# An antibody Fv against an archaeal FAS1 domain

The binder covered a surface built largely of loops on a FAS1 domain-containing protein from an archaeon. Exposed nonpolar and charged side chains lay together there, beside a short helix. All structures and outcomes described here were computed, and none was measured in an experiment.

Target: MENIKMLNIIEVTSKEGGFSTLLKAAKVAGLVDTLSNDGPFTLFAPTDDAFSKIPSETLKELLNEPEKLKKILEFHVVKGKIMTSAAKDMTEPMEVETLNGKKLKLDPFKHLINDEAQFVKPDVEADNGVIHIIDTVLMPS

Starting Fv: VH: QVQLQQSGGGSVKPGGSLKLSCSASGFTISKYEMSWVRQTPEKRLEWVASMTSKGGTYYPDTVKGRFTISRDTVKNIVYLQMSSLRSEDTAMYYCVRYERPDYYWGQGTTVTVSS VL: DVLLTQTPLSLPVSLGEQASISCRSSQSLYTYFGINVLEWYLQKPGQSPKLLIYKASDRASGVPDRFSGSGSGTDFTLKISRVEAEDLGIYYCFQSLYGRPTFGGGTKLEIK

This is the structural model for those sequences.
Amino acid sequence: MENIKMLNIIEVTSKEGGFSTLLKAAKVAGLVDTLSNDGPFTLFAPTDDAFSKIPSETLKELLNEPEKLKKILEFHVVKGKIMTSAAKDMTEPMEVETLNGKKLKLDPFKHLINDEAQFVKPDVEADNGVIHIIDTVLMPS
Amino acid sequence: QVQLQQSGGGSVKPGGSLKLSCSASGFTISKYEMSWVRQTPEKRLEWVASMTSKGGTYYPDTVKGRFTISRDTVKNIVYLQMSSLRSEDTAMYYCVRYERPDYYWGQGTTVTVSS
Amino acid sequence: DVLLTQTPLSLPVSLGEQASISCRSSQSLYTYFGINVLEWYLQKPGQSPKLLIYKASDRASGVPDRFSGSGSGTDFTLKISRVEAEDLGIYYCFQSLYGRPTFGGGTKLEIK
Repeated sequence: MENIKMLNIIEVTSKEGGFSTLLKAAKVAGLVDTLSNDGPFTLFAPTDDAFSKIPSETLKELLNEPEKLKKILEFHVVKGKIMTSAAKDMTEPMEVETLNGKKLKLDPFKHLINDEAQFVKPDVEADNGVIHIIDTVLMPS
Repeated sequence: QVQLQQSGGGSVKPGGSLKLSCSASGFTISKYEMSWVRQTPEKRLEWVASMTSKGGTYYPDTVKGRFTISRDTVKNIVYLQMSSLRSEDTAMYYCVRYERPDYYWGQGTTVTVSS
Repeated sequence: DVLLTQTPLSLPVSLGEQASISCRSSQSLYTYFGINVLEWYLQKPGQSPKLLIYKASDRASGVPDRFSGSGSGTDFTLKISRVEAEDLGIYYCFQSLYGRPTFGGGTKLEIK
């Protein structure tokens, strides 16, 4: 059996395509090494379409504010590997602590992430975690 | 114990206004989605307003622009401001903690809109 | 918005008989989480609605096993294997996809 190297979260995200803004933001925020090498993580990955819902001036300002951008991106990352199959055993929404330190709500009963985002494609596996592709950028408030 | 104590109902003529109150105890309202659901005299249940834990509000088209949900997170109270009331708005109004595992319902407040 | 259509609107039964209530959804309630987000409620006279079934088939705490839910996607059924007097009232199906809840029109379960 041939040894197959699995891609890390950054490599899988890049291979999926449509994440140019997310990957740029991760580089500006200094999170590429963390997301590549540490883990396991669950990444809630907004598409380029999700970022287009943010006013262009607001997004431009965020890309020039690395520390604020880092807090927003860290709100998209949870330690551990959380697959959608966890909902089979859930009786209520689950709150999980993000790398930001703030909690993210996972609600399979309303089919919402953080009361705002829907899945585009969940359960995309990487060697250091799992990626859930989402249609809305999560804001920590 | 979770409790939702409602007040503020009554009778009003068409075009009038009322403000319903829902005092919560046993939990912090800003941690949950809070909603208003009404039951018509025909026993139909209709959702009429929600406020997410983050303070976002949303409404069905039947009441949008006429009803406003709000909250006072210090007093732990949820409100429903109703304006431009119509006879079709006559119902029992329930305040609901709208989040699993159990939705908690207030005791209900009657609103009657008639000439 | 998701339309839930219940049938029948009125269901007269004798005590001890089986009752069956149908709920049809205008769009699929099966989610990426691998669950059907359809619930059943019972409202007894003078009370607020109480949860019976969630995830289409899971009984809520304290609900007798004579209540069973089934179905997937758009078609759902609540069955009561042997109706008891305390089961009388109005049954509602309910969904809350994307935080925009809707209810079925209700089914009144009553004695013949």

Numbering is sequential along each chain. Binder residues are marked VH or VL, and unmarked residues belong to the target. Each variant was made from, and compared with, the best design so far, called the incumbent.

## The F109 patch and its borders

VL Y54F left the calculated ranking about the same and was not kept. The framework tyrosine had only grazed M90, T91 and F109, while phenylalanine rested against T91. The hydroxyl appeared to contribute little at this margin.

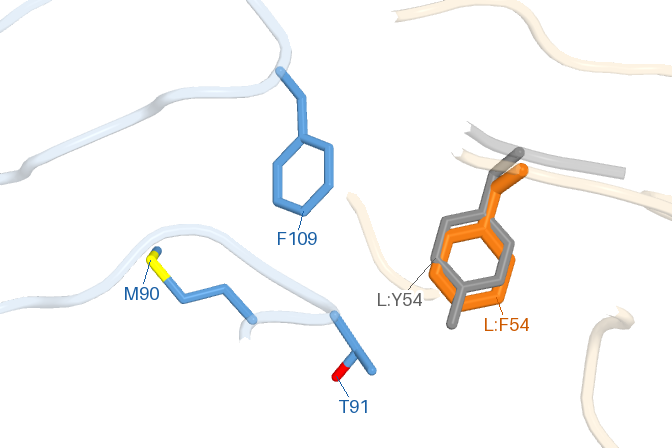
VL Y54F near M90, T91 and F109, with the old side chain gray, the new one orange and the target's residues blue. Here and below, any dashes link polar atoms that lie close in one sampled model; the discussion ignores those that don't recur across predictions.

The calculation strongly disfavored VH Y98R/VL V37F. VH Y98 had lain against K110 with a backbone hydrogen bond to it, and VL V37 had contacted F109. The variant could not be placed reliably on the target. Positive charge near K110 or crowding at F109 could have been responsible.

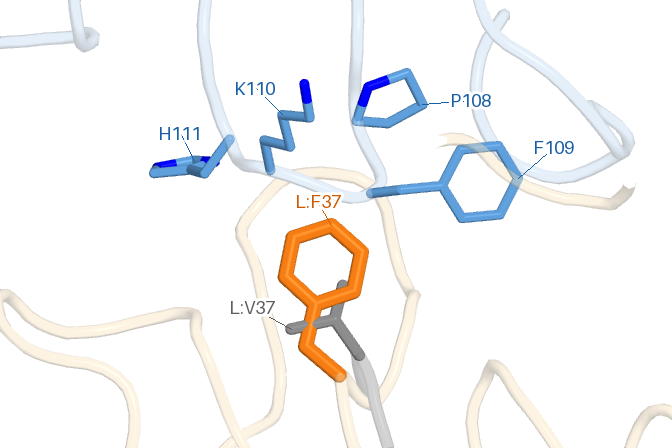
VL V37F beside P108, F109, K110 and H111.

VH E99L was also heavily disfavored, with no dependable binding geometry. The CDR-H3 glutamate had touched P93 and formed a salt bridge with K105. Losing that charge pair plausibly cost more than was gained by removing an acid from the vicinity of D107.

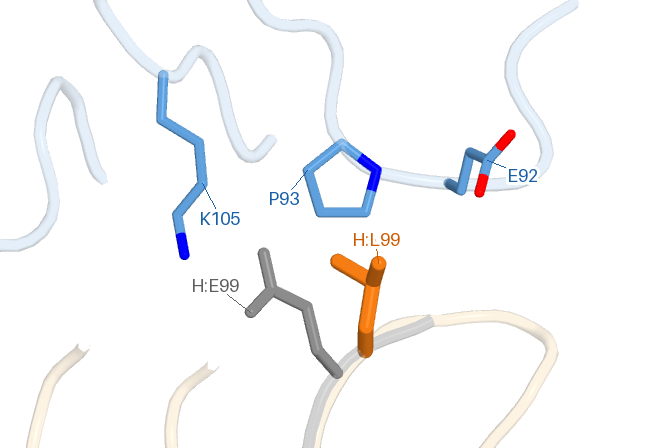
VH E99L, laid onto the earlier design's pose, near E92, P93 and K105.

VL S96E was favored by the calculation and became the incumbent. The CDR-L3 serine had scarcely reached F109 and K110, whereas glutamate lay against both. Greater reach and an acid near the lysine probably outweighed the lost contacts of VH S53 with D115, VH K54 with N114 and VH E99 with P93.

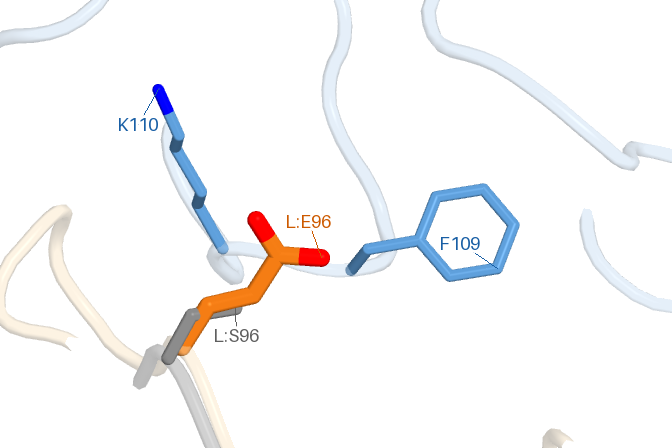
VL S96E beside F109 and K110.

VH R100F was disfavored. Phenylalanine kept the arginine's contacts with E92, P93 and F109 and added T91, so the contacts did not explain the decline.

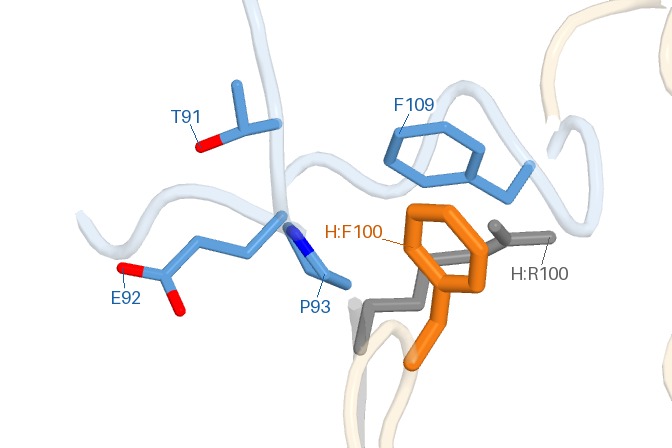
VH R100F among T91, E92, P93 and F109.

With VL Y54H, the calculation showed no clear preference, and tyrosine stayed. Histidine sat closer against T91, VH R100 gained a hydrogen bond to the T91 backbone, and VL I35 reached A87. Like phenylalanine, this ring seemed interchangeable with the original.

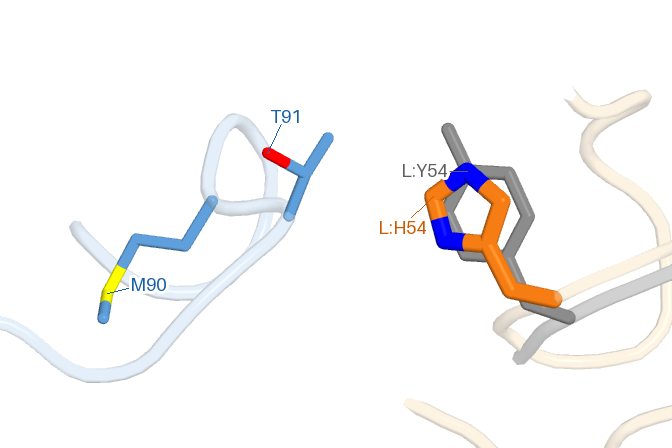
VL Y54H near M90 and T91.

## Around H111 and D115

VL T31Y made no appreciable difference and was set aside. Tyrosine touched H111 as the CDR-L1 threonine had. VH T52 gained contact with D115 and VL I35 with A87, but VL Y32 left H111, and VL Y98 lost its H111 hydrogen bond and L112 contact. These shifts may have cancelled out.

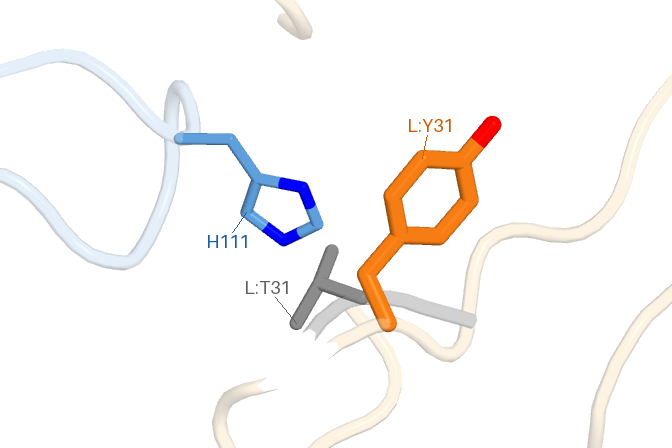
VL T31Y beside H111.

VL E96D/Y98D was strongly disfavored. VL D96 formed a salt bridge with K110 but no longer reached F109. VL D98 kept the backbone hydrogen bond with K110 and hydrogen-bonded to Q118, yet gave up the tyrosine's contacts with H111 and L112. The new polar bonds apparently could not replace the surface covered by the larger side chains.

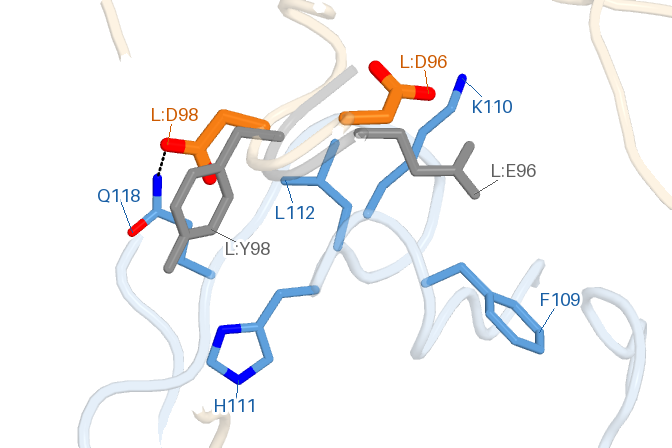
VL E96D/Y98D with F109, K110, H111, L112 and Q118.

The calculation was indifferent to VL L97I, which was not retained. Leucine had brushed F109, K110 and H111, and isoleucine settled against H111. Moving the branch point seemed to matter little for so peripheral a side chain.

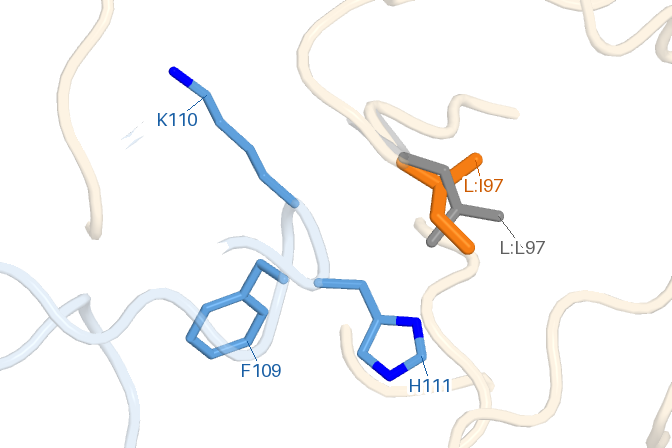
VL L97I near F109, K110 and H111.

VH T52N ranked level with the incumbent and was dropped. Asparagine in CDR-H2 turned a glancing contact with D115 into a closer one, but no hydrogen bond to the carboxylate appeared.

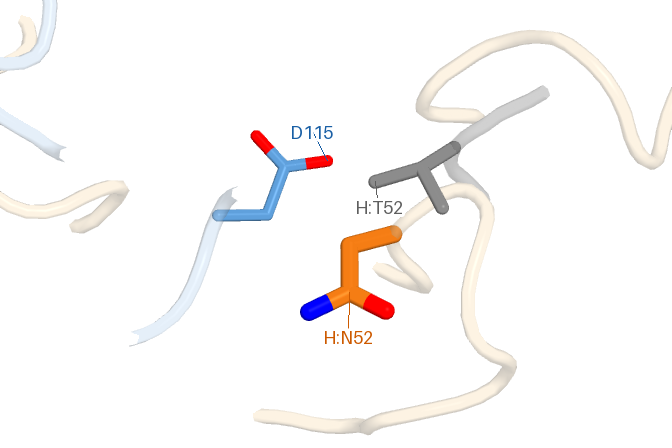
VH T52N beside D115.

The calculation favored VL T31L, which was carried forward alongside VL S96E. Leucine kept the H111 contact, while new hydrogen bonds joined VH R100 to the T91 backbone and the VL Y32 backbone to T84. VH T52 also reached D115. The losses at H111 and L112 matched those seen with VL T31Y, so contacts explained the gain only in part. An aliphatic side chain may simply have fitted the histidine better.

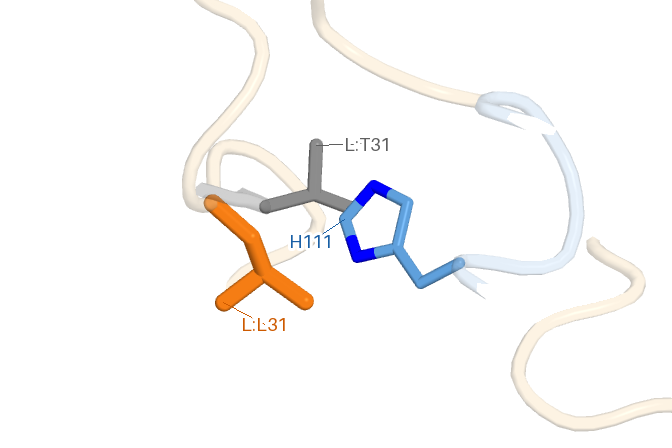
VL T31L beside H111.

## K110 and the flanking loops

VH E33R/VL Y98L was disfavored. In CDR-H1, the charge reversal exchanged a salt bridge with K110 for one with D115 and brought positive charge close to K110. VL L98 kept the backbone bond with K110 and the Q118 contact but lost H111. Repulsion, the missing ring or both may have outweighed the salt bridges gained by VH E99 with K105 and VL E96 with K110.

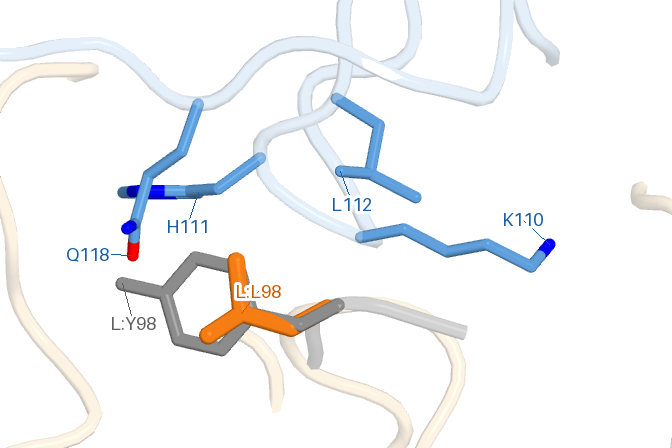
VL Y98L with K110, H111, L112 and Q118.

VH Y98R alone was neutral in the calculation and was not adopted. In this incumbent the tyrosine only skimmed K110, and arginine made no lasting target contact. VL I35 gained F109, while some contacts with T91 and A87 lapsed. This tolerance cast suspicion on VL V37F in the earlier pair, although the background had since changed.

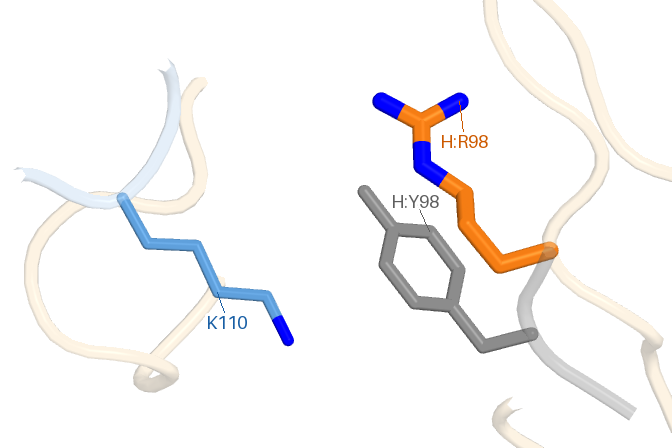
VH Y98R near K110.

For VH R100K/VL K55Y, the outcome was strongly unfavorable, and no trustworthy complex emerged. VH R100 had hydrogen-bonded to the T91 backbone and touched E92, P93 and F109. VL K55, in CDR-L2, had contacted F109 and hydrogen-bonded to the backbone of A87, K88 and M90. A lysine ammonium group suits the carbonyls exposed at a helix end, and tyrosine probably could not replace it, though neither substitution was tested alone.

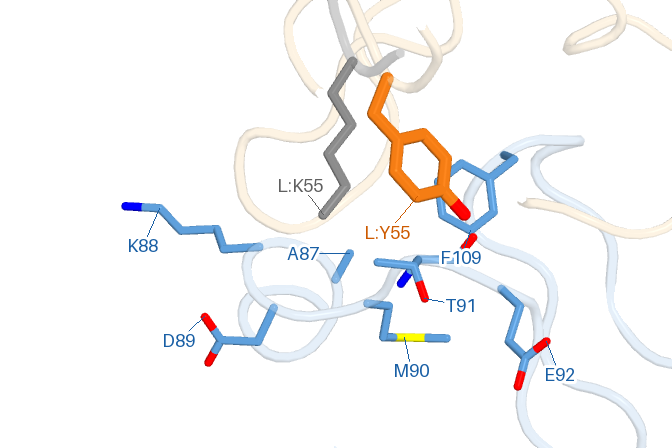
VL K55Y, laid onto the earlier design's pose, near A87, K88, M90 and F109.

VH E33W/R100F was favored and became the incumbent. VH W33 gave up the K110 salt bridge but spread across K110, L112 and D115, hydrogen-bonding to D115. VH F100 touched T91 and F109, without the arginine's hydrogen bond or its E92 and P93 contacts. VH S53, VH K54 and VH Y98 regained their original links to D115, N114 and K110, while VL Y32 lost its T84 bond and F119 contact. The broad indole offered a plausible explanation, since VH R100F alone had been disfavored in an earlier background, but VH E33W was never isolated.

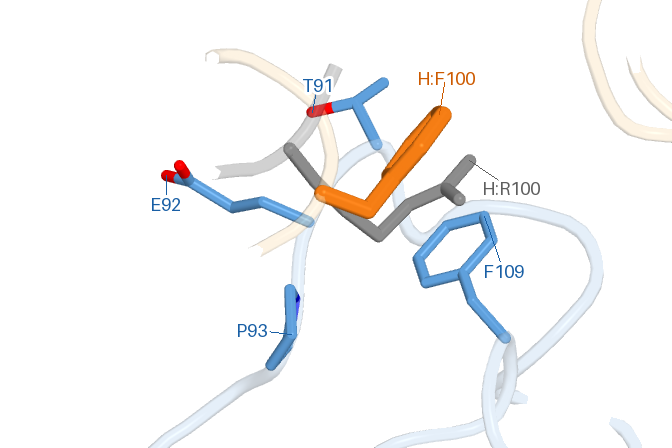
VH R100F among T91, E92, P93 and F109.

The calculation disfavored VH Y98R/VL Y98G. VH R98 lost the tyrosine's hold on K110 and placed a like charge near it. VL G98 kept only the backbone bond with K110, abandoning H111, L112 and Q118. VL E96 also lost its F109 contact and K110 salt bridge. Either substitution could have contributed.

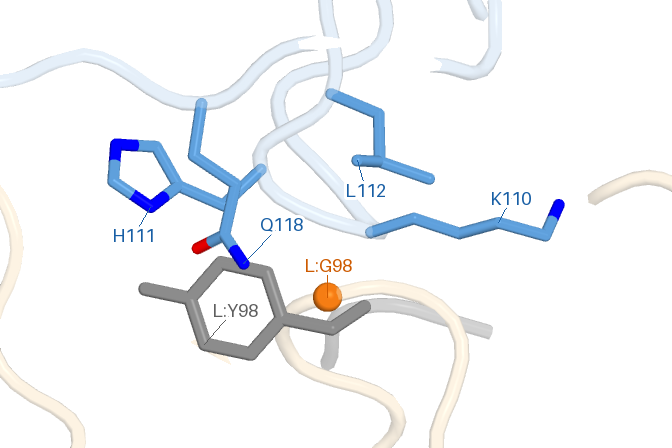
VL Y98G with K110, H111, L112 and Q118.

## The assembled interface

The best design carried VH E33W/R100F and VL T31L/S96E. The calculation strongly favored it over the starting Fv and modelled its interface with confidence.

Final Fv: VH: QVQLQQSGGGSVKPGGSLKLSCSASGFTISKYWMSWVRQTPEKRLEWVASMTSKGGTYYPDTVKGRFTISRDTVKNIVYLQMSSLRSEDTAMYYCVRYEFPDYYWGQGTTVTVSS VL: DVLLTQTPLSLPVSLGEQASISCRSSQSLYLYFGINVLEWYLQKPGQSPKLLIYKASDRASGVPDRFSGSGSGTDFTLKISRVEAEDLGIYYCFQELYGRPTFGGGTKLEIK

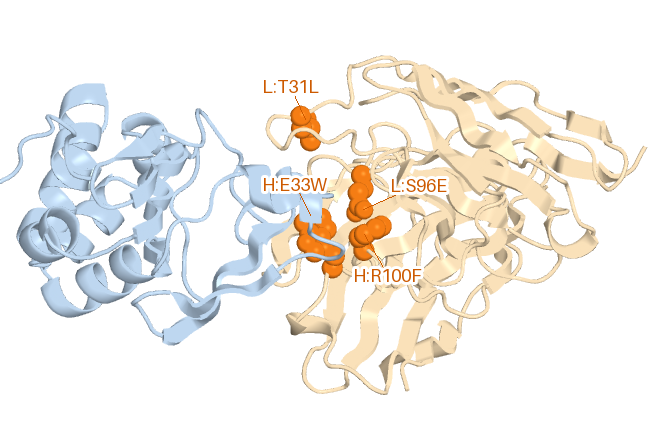
The whole final complex, with the target pale blue, the binder pale orange and the side chains that differ from the start as orange spheres.

The predictions favored a binder that enclosed the target's F109–L112 segment. They preferred glutamate to serine at VL 96, where it spanned F109 and K110, and leucine to threonine at VL 31, against H111. Tryptophan at VH 33, covering K110, L112 and D115, was favored together with phenylalanine at VH 100. Tyrosine at VL 98 covered H111, L112 and Q118, and every variant replacing it was disfavored, though each carried a second substitution.

At the edges, the predictions supported an acid at VH 99 facing K105 and, less directly, lysine at VL 55 for the backbone of A87, K88 and M90. The substitutions tried at VL 54, VL 97 and VH 52 changed little. The features to avoid, inferred mostly from paired substitutions, were positive charge close to K110, shorter side chains at VL 96 and VL 98, and bulky rings at VL 37 and VL 55.